Stepwise mutation of a nanobody against a bacterial cupin

The target was a bacterial cupin type-2 domain-containing protein.

Target sequence: MQKSKVLKPNEINWEPHPQLANAKVAYLLSNRDEKVDVTCLLVHLPAGTQVEKHTHENSDDIVYVLKGKGKMWIDQVGDVPMVEGTFIRIPKGVLHQPRHIEEDLIAYDVFYPFLA

Starting nanobody, numbered sequentially along the chain: QVQLQESGGGLVQAGGSLRLSCAKSGRTSGIKAMGWFRQAPGKEREFVAAIGLGLGITNYADSVKGRFTILRDKGMNTAYLQMNSLEPEDTAVYYCAASYRGTIRSPGGVFWGQGTQVTVSS

In silico complex, binder last:
């Protein structure tokens, strides 16, 4: 838990998303593995992936889009584009939905406090 | 087998709020989702809400969206259902559910609690 962590690109371990069929995640830093207070992961949403509107009641959801094309619907905001370089912070309890995933989307995703 | 214990049910007037709790115990290893179903007299048990224990992704029945919130504790042993703006049609026995799958959408393949009564009066 107190060690520095470095992952080279070829050390990133992709695994099935725990809740979305065909989607994948790579846990970079987590309470699950390191007992730290944050979850940092990469998420891969294949084109056409369907995600229901949801909340994270006790965590901010922070998204930085690395590749792909889609939208994020956010309550009180509407649809915002998800393209390379987009930064999105969704406060705890705010309803949101990734949708219209037109190209395979890869994002860096941070939950604070941790989800996993 | 996993064991599920509900609490927090009761009588409330329309417009009011209740919070249900469900604790899992026993053989909990491998449970990946928890949720709630409800059954009104003379009706089939219907889905209410679920939360994944992995990444906390939630699902809701259309009839409760915006009024109910499903939560989990930090230790992932307890799921909560915060029910606001309750209506008489929310009256039912509420059952906690748990699953080895990452989502819960239907009654199939889940483990059940004993149920807790929620009654919403006019």
């Amino acid at each position: 838990m107190q060690k520095s962590k470095v992952l080279k690109p070829n050390e990133i371990n992709w695994e099935p998303h725990p809740q979305l069929a065909n989607a994948k995640v790579a846990y970079l830093l987590s309470n699950r593995d390191e007992k730290v207070d944050v979850t940092c992961l990469l998420v891969h949403l294949p084109a056409g992936t369907q995600v229901e509107k949801h909340t994270h009641e006790n965590s901010d959801d922070i998204v930085y889009v690395l590749k792909g094309k889609g939208k994020m619907w956010i309550d009180q905001v509407g649809d915002v584009p998800m393209v390379e370089g987009t930064f999105i912070r969704i406060p705890k309890g705010v309803l949101h939905q990734p949708r219209h995933i037109e190209e395979d989307l890869i994002a860096y995703d941070v939950f604070y406090p941790f989800l996993a | 087998q996993v064991q599920l214990q509900e609490s927090g049910g009761g009588l409330v007037q329309a417009g009011g709020s209740l919070r249900l709790s469900c604790a899992k115990s026993g053989r909990t290893s491998g449970i990946k989702a928890m949720g709630w179903f409800r059954q009104a007299p003379g009706k089939e048990r219907e889905f209410v809400a679920a939360i994944g224990l992995g990444l906390g992704i939630t699902n809701y029945a259309d009839s409760v969206k915006g009024r109910f919130t499903i939560l989990r504790d930090k230790g992932m042993n307890t799921a909560y259902l915060q029910m606001n703006s309750l209506e008489p049609e929310d009256t039912a026995v509420y059952y906690c559910a748990a699953s080895y799958r990452g989502t819960i959408r239907s009654p199939g393949g889940v483990f059940w609690g004993q149920g807790t009564q929620v009654t919403v009066s006019s």

All structures and effects came from computed predictions and comparisons between them, and none was measured.

1. The first step made G54H in the binder's CDR2 loop. The starting sequence could not be placed reliably on the target, so the glycine had no assignable contacts. The mutation was predicted to stabilize the complex. The binder now took up a defined position, with its new histidine against target P18. An imidazole ring offers a flat surface to a proline ring, which glycine cannot do, and this probably helped to locate the loop. The variant became the parent sequence.

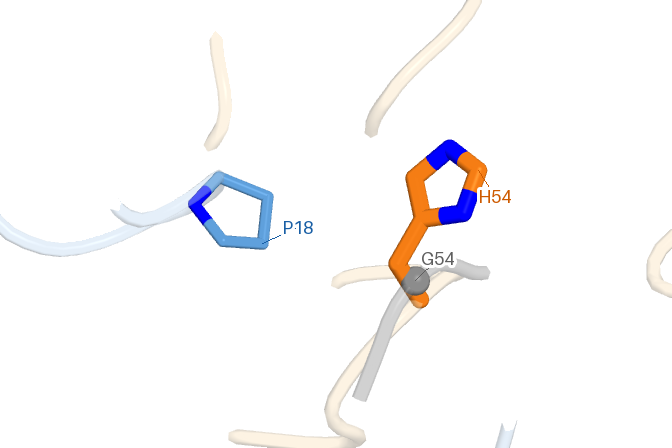
G54H beside target P18, with the old side chain in gray, the new one in orange and the target in blue. Throughout, dashed lines are the polar contacts of just the one model drawn; some don't hold up in repeat predictions, and the text doesn't count them.

2. The next step made L55I+I57V+G102D. Binder L55 lay against target H17, P18 and L41. Binder I57 rested on target Q19, L20 and H54 and made a backbone hydrogen bond to Q19, while G102, in CDR3, grazed target P18 and Q19. Computed against the parent sequence, the outcome was strongly negative for binding. No reliable arrangement of the complex remained. Reshaping the hydrophobic side chains or adding a charge at the edge of the interface could have been responsible, and the set was discarded.

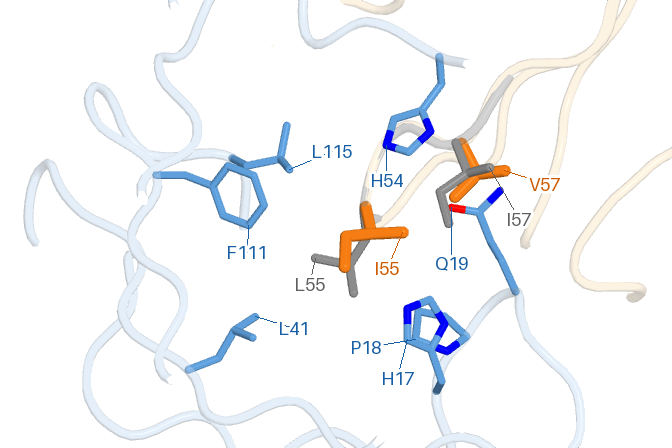
L55I and I57V, overlaid on the parent's pose, with target H17, P18, Q19, L41, H54, F111 and L115.

3. The mutations I57W+T58S+N59T altered a continuous stretch of CDR2. Binder I57 contacted target Q19, L20 and H54, binder T58 only brushed target residues E52 through T55, and binder N59 leaned on target E52. Modeling suggested that the binder gained a great deal of affinity. W57 reached across target H17, Q19, L20, V51, H54 and H56. S58 formed a backbone-to-backbone hydrogen bond with target T55, and T59 sat against target E52 and H54. Elsewhere, binder L55 left target L41 and gained a backbone hydrogen bond to target H56, and binder Y60 bonded to target E57. The broad indole plausibly bridged two target loops, although this step could not apportion the credit. All three mutations were carried forward.

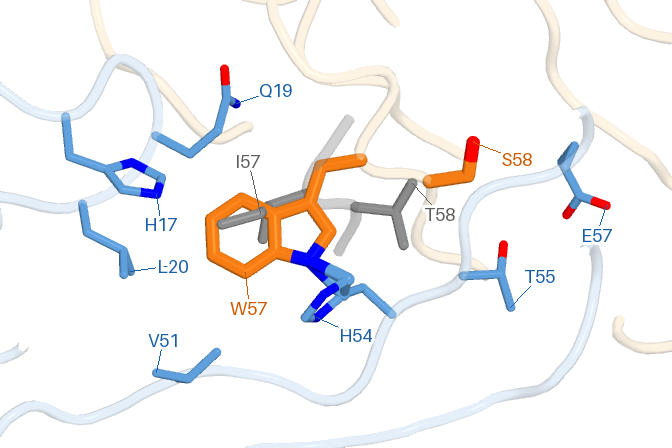
I57W and T58S with target H17, Q19, L20, V51, H54, T55 and E57.

4. This step combined L55A+G56A+G102T. Binder L55 touched target P18, both L55 and G56 made backbone hydrogen bonds to target H56, and binder G102 made one to target Q19. The combination was predicted to destabilize the complex severely. The binder no longer had a dependable placement. Loss of the leucine's nonpolar surface and crowding at position 102 were both possible causes, but neither was isolated. The parent sequence was retained.

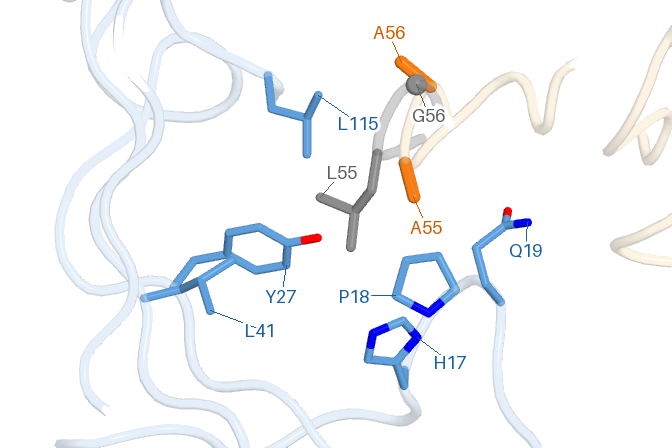
L55A and G56A with target H17, P18, Q19, Y27, L41 and L115.

5. Next came A33T+G56A. Binder A33, in CDR1, had no consistent contact with the target, and G56 held its backbone hydrogen bond to target H56. Relative to the parent sequence, the computed outcome was positive for binding. T33 lightly touched target Q19, A56 kept the hydrogen bond, and binder L55 gained contact with target L115. Alanine restricts the backbone more than glycine does and may have steadied CDR2, though T33 may also have contributed. The result suggested that G56A alone had not caused the loss in step 4. Both mutations entered the parent sequence.

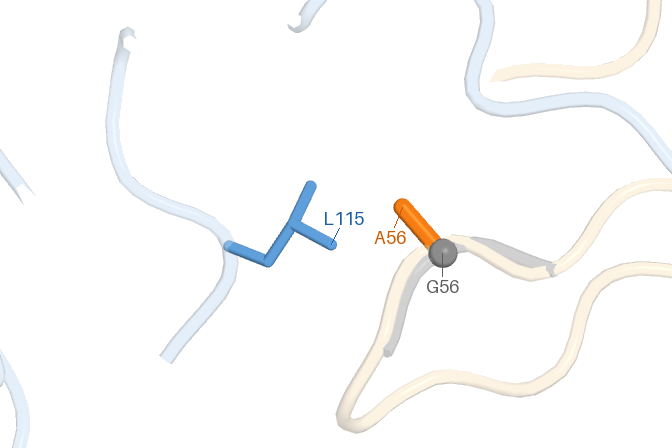
G56A with target L115.

6. The set H54W+A56Y+G102Q enlarged three binder residues. H54 had rested on target P18, while A56 and G102 had made backbone hydrogen bonds to target H56 and Q19, respectively. Modeling indicated a large loss of affinity. The variant could not be positioned with confidence, so its contacts were unknown. Where the backbone itself approaches the target there may be little room for a large side chain, but no single mutation could be blamed. None was kept.

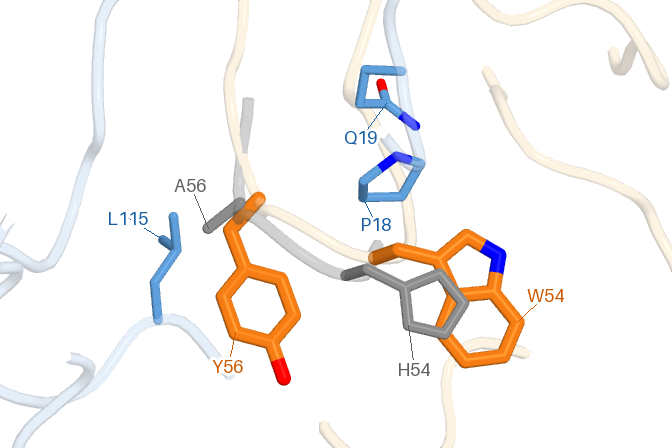
A56Y and H54W with target P18, Q19 and L115.

7. The following step made G52M+R105K. Binder G52 was in marginal contact with target Q19, and R105, in CDR3, formed a salt bridge with target E52. The predicted result was a much less stable complex. Yet M52 settled against target Q19, K105 preserved the salt bridge, and binder H54 gained a hydrogen bond to target Y27. These contacts did not explain the loss. Glycine may permit a loop shape that methionine strains, or lysine may be a poor substitute for arginine's broad guanidinium group. The parent sequence stood.

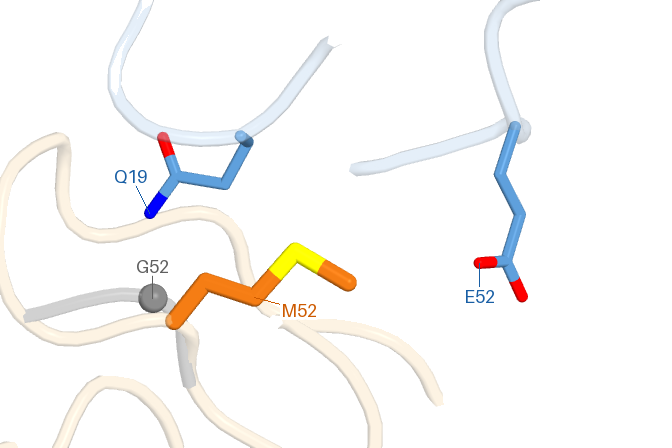
G52M with target Q19 and E52.

8. The mutations L53H+T59D+T103Y involved both CDR2 and CDR3. Binder L53 skimmed target Q19, binder T59 lay against target E52 and H54, and binder T103 just reached target Q19 and E52. The computed comparison with the parent sequence was strongly negative for binding. No trustworthy binding position emerged. An aspartate beside target E52 would bring like charges together, a reasonable explanation that the accompanying mutations left unproven. The set was dropped.

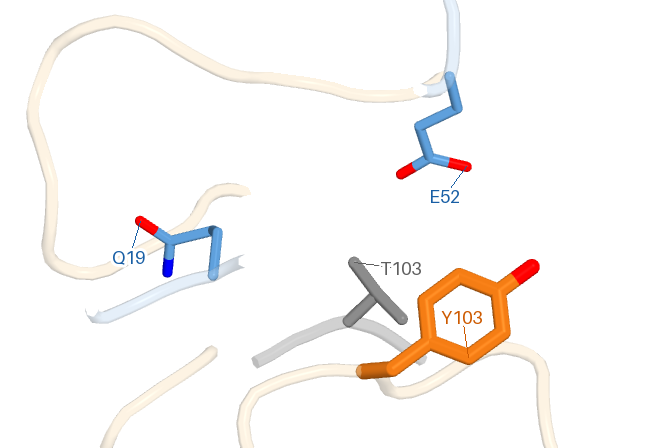
T103Y, overlaid on the parent's pose, with target Q19 and E52.

9. This step made L53E+L55I+T59R. Binder L53 had only slight contact with target Q19. Binder L55 lay on target P18 and L115 and made a backbone hydrogen bond to target H56, and binder T59 met target E52 and H54. Modeling suggested that the binder lost much of its affinity. E53 still grazed target Q19, and I55 kept the nonpolar contacts but lacked the hydrogen bond. R59 gave up target H54 while forming a salt bridge with target E52 and a hydrogen bond to target Q19, which also gained a backbone hydrogen bond from binder K32. The new polar contacts apparently did not make up for a disturbed CDR2 fit, and the parent sequence was kept.

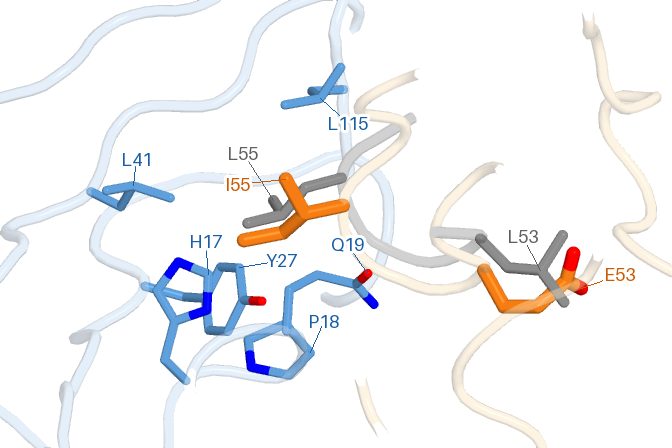
L55I and L53E with target H17, P18, Q19, Y27, L41 and L115.

10. The single mutation S58T restored the starting residue at a position where the binder's serine paired backbone to backbone with target T55. It was predicted to destabilize the complex greatly. T58 kept that pairing, added further hydrogen bonding to target T55 and touched target E57, but binder A56 lost its backbone hydrogen bond to target H56. Threonine's extra methyl group may have shifted the neighboring backbone, so that local gains came at the expense of the loop's overall fit. Serine was retained, and its introduction had probably contributed to the gain in step 3.

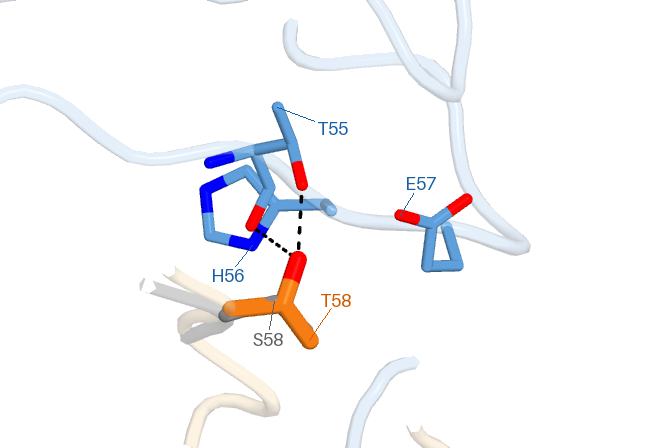
S58T with target T55, H56 and E57.

11. The pair T33H+L53Y placed aromatic rings at two binder positions that had only glancing contact with target Q19. Computed against the parent sequence, the outcome was sharply negative for binding. The complex no longer had a well-defined arrangement. One or both rings may have crowded the target loop around Q19, since a light contact does not necessarily mean that there is space to fill. Neither mutation was adopted.

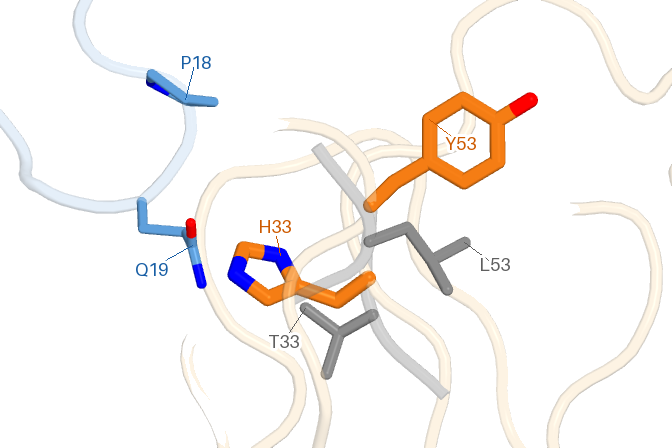
T33H and L53Y with target P18 and Q19.

12. The mutation S106T changed a CDR3 residue that made no lasting contact with the target. Modeling suggested that the binder retained about the same affinity. T106 likewise stayed clear of the target. The same serine-to-threonine exchange had been costly at binder position 58, but here the added methyl group presumably had no interface to disturb. The parent sequence kept S106.

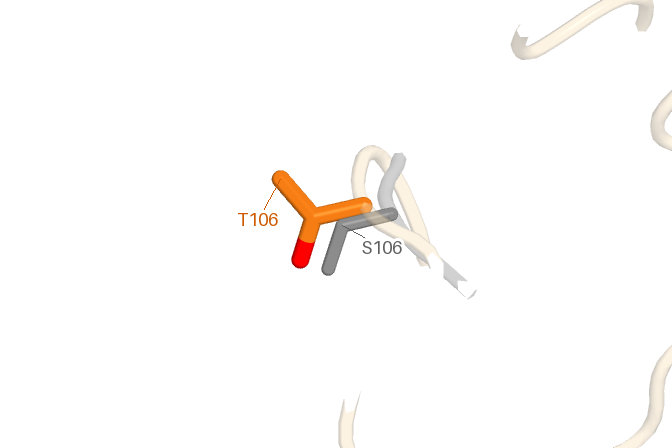
S106T, with no target residue near enough to be drawn.

13. The next combination was L53F+S58P. Binder L53 brushed target Q19, and the backbone of binder S58 was hydrogen bonded to that of target T55. The prediction was a severe destabilization of the complex. The variant had no reliable placement. Proline lacks an amide hydrogen and constrains the chain, so it could well have disrupted the backbone pairing, although the phenylalanine might also have interfered. The parent sequence was unchanged.

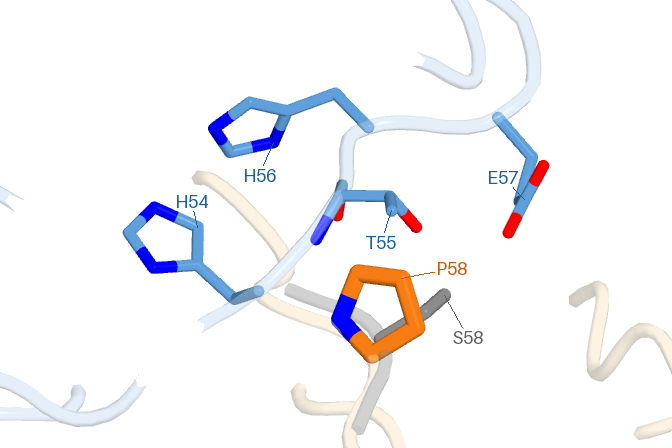
S58P, overlaid on the parent's pose, with target H54, T55, H56 and E57.

14. This step made G52A+W57V+G102D. Binder W57 spread over target H17, Q19, L20, V51 and H54. Binder G52 lightly touched target Q19, to which binder G102 made a backbone hydrogen bond. Against the parent sequence, the computed outcome was heavily negative for binding. No dependable complex was obtained. Valine is too small to cover the surface that tryptophan had spanned, which offered a likely cause, but replacing either glycine could have added to the loss. The set was rejected.

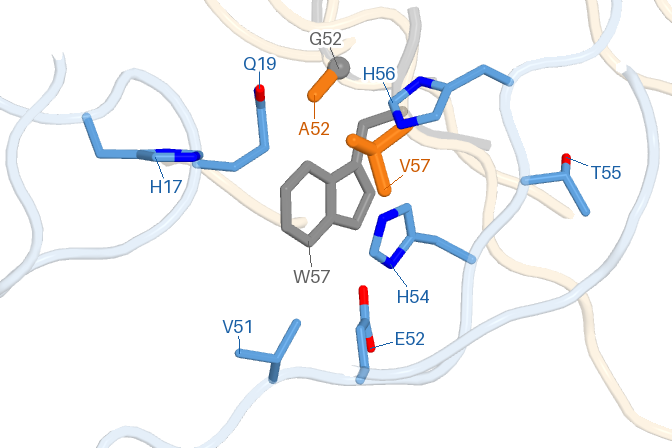
W57V and G52A, overlaid on the parent's pose, with target H17, Q19, V51, E52, H54, T55 and H56.

15. The mutation G102F was made alone, at the CDR3 glycine whose backbone bonded to target Q19. Modeling suggested that the binder lost affinity. F102 lay across target P18, Q19, L20 and A21, but the hydrogen bond was gone. The added surface apparently did not repay the loss of the close backbone approach that glycine allowed. This agreed with the poor predictions for aspartate, threonine and glutamine at this position, although those had come with other mutations. Glycine was retained.

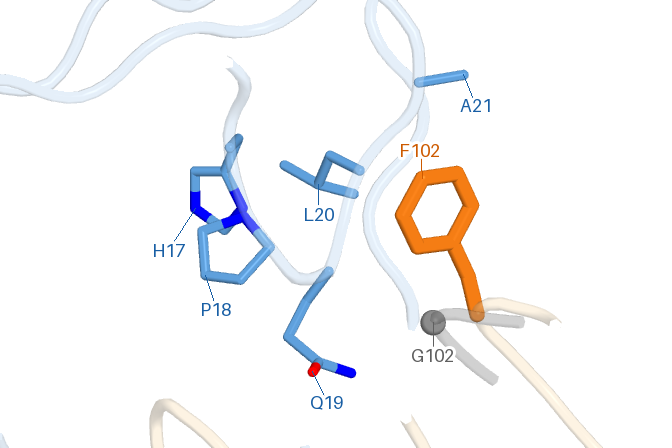
G102F with target H17, P18, Q19, L20 and A21.

16. The reversion T59N replaced the binder threonine that rested on target E52 and H54. It was predicted to destabilize the complex. N59 made a hydrogen bond to the backbone of target K53 in place of those contacts, and binder L55 lost touch with target L115. Threonine's compact, branched side chain probably fitted this surface better and helped to hold the rest of CDR2 in place. The parent sequence kept T59.

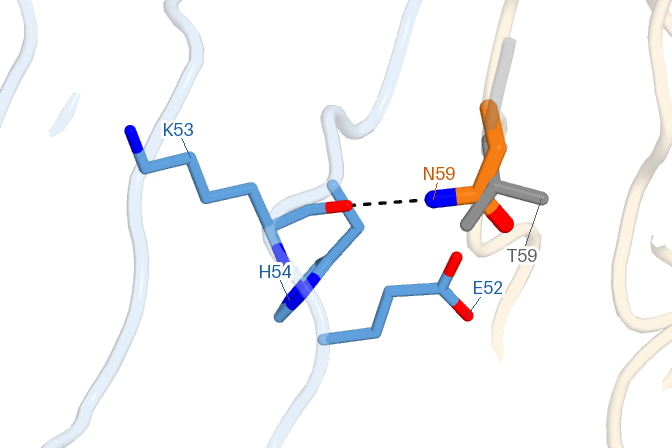
T59N with target E52, K53 and H54.

The best design was therefore the parent sequence established in step 5, which carried A33T+G54H+G56A+I57W+T58S+N59T. It was predicted to bind far better than the starting nanobody, and its interface was modeled with moderate confidence.

Final sequence: QVQLQESGGGLVQAGGSLRLSCAKSGRTSGIKTMGWFRQAPGKEREFVAAIGLHLAWSTYADSVKGRFTILRDKGMNTAYLQMNSLEPEDTAVYYCAASYRGTIRSPGGVFWGQGTQVTVSS

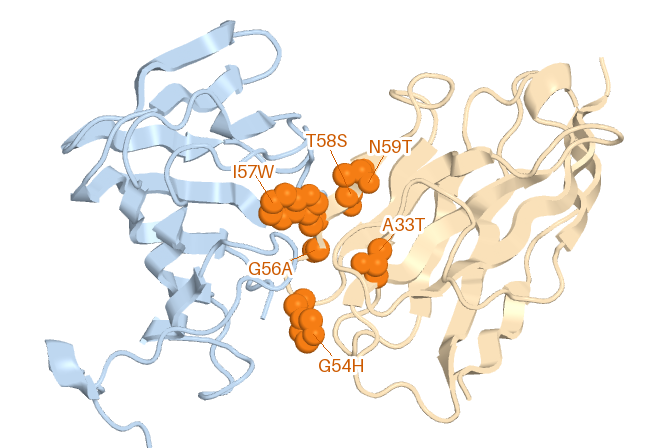
The whole final complex, with the target in pale blue, the binder in pale orange and the side chains that differ from the start as orange spheres.

The predictions favored a binder that laid CDR2 across the target loops spanning H17 to L20 and V51 to E57. They favored histidine at binder position 54 against target P18, leucine at 55 against target P18 and L115, and tryptophan at 57 reaching both loops, although positions 55 and 57 were never mutated alone. Small residues were preferred where the binder's backbone made hydrogen bonds: alanine at 56 with target H56, serine at 58 with target T55, and glycine at 102 with target Q19. Threonine suited position 59, against target E52 and H54. Around this core, binder R105 formed a salt bridge with target E52, framework residues Y60, T69 and L71 met target E57, and framework R72 bonded to the backbone of target L115.

The predictions disfavored threonine at binder position 58, asparagine at 59 and phenylalanine at 102, even though each made new contacts. They also disfavored combinations that shrank L55 or W57, replaced G52 or L53, or placed a charge at 59 or 102. Overall, they favored a broad aromatic anchor flanked by compact residues, with the backbone hydrogen bonds preserved in preference to added side-chain contacts.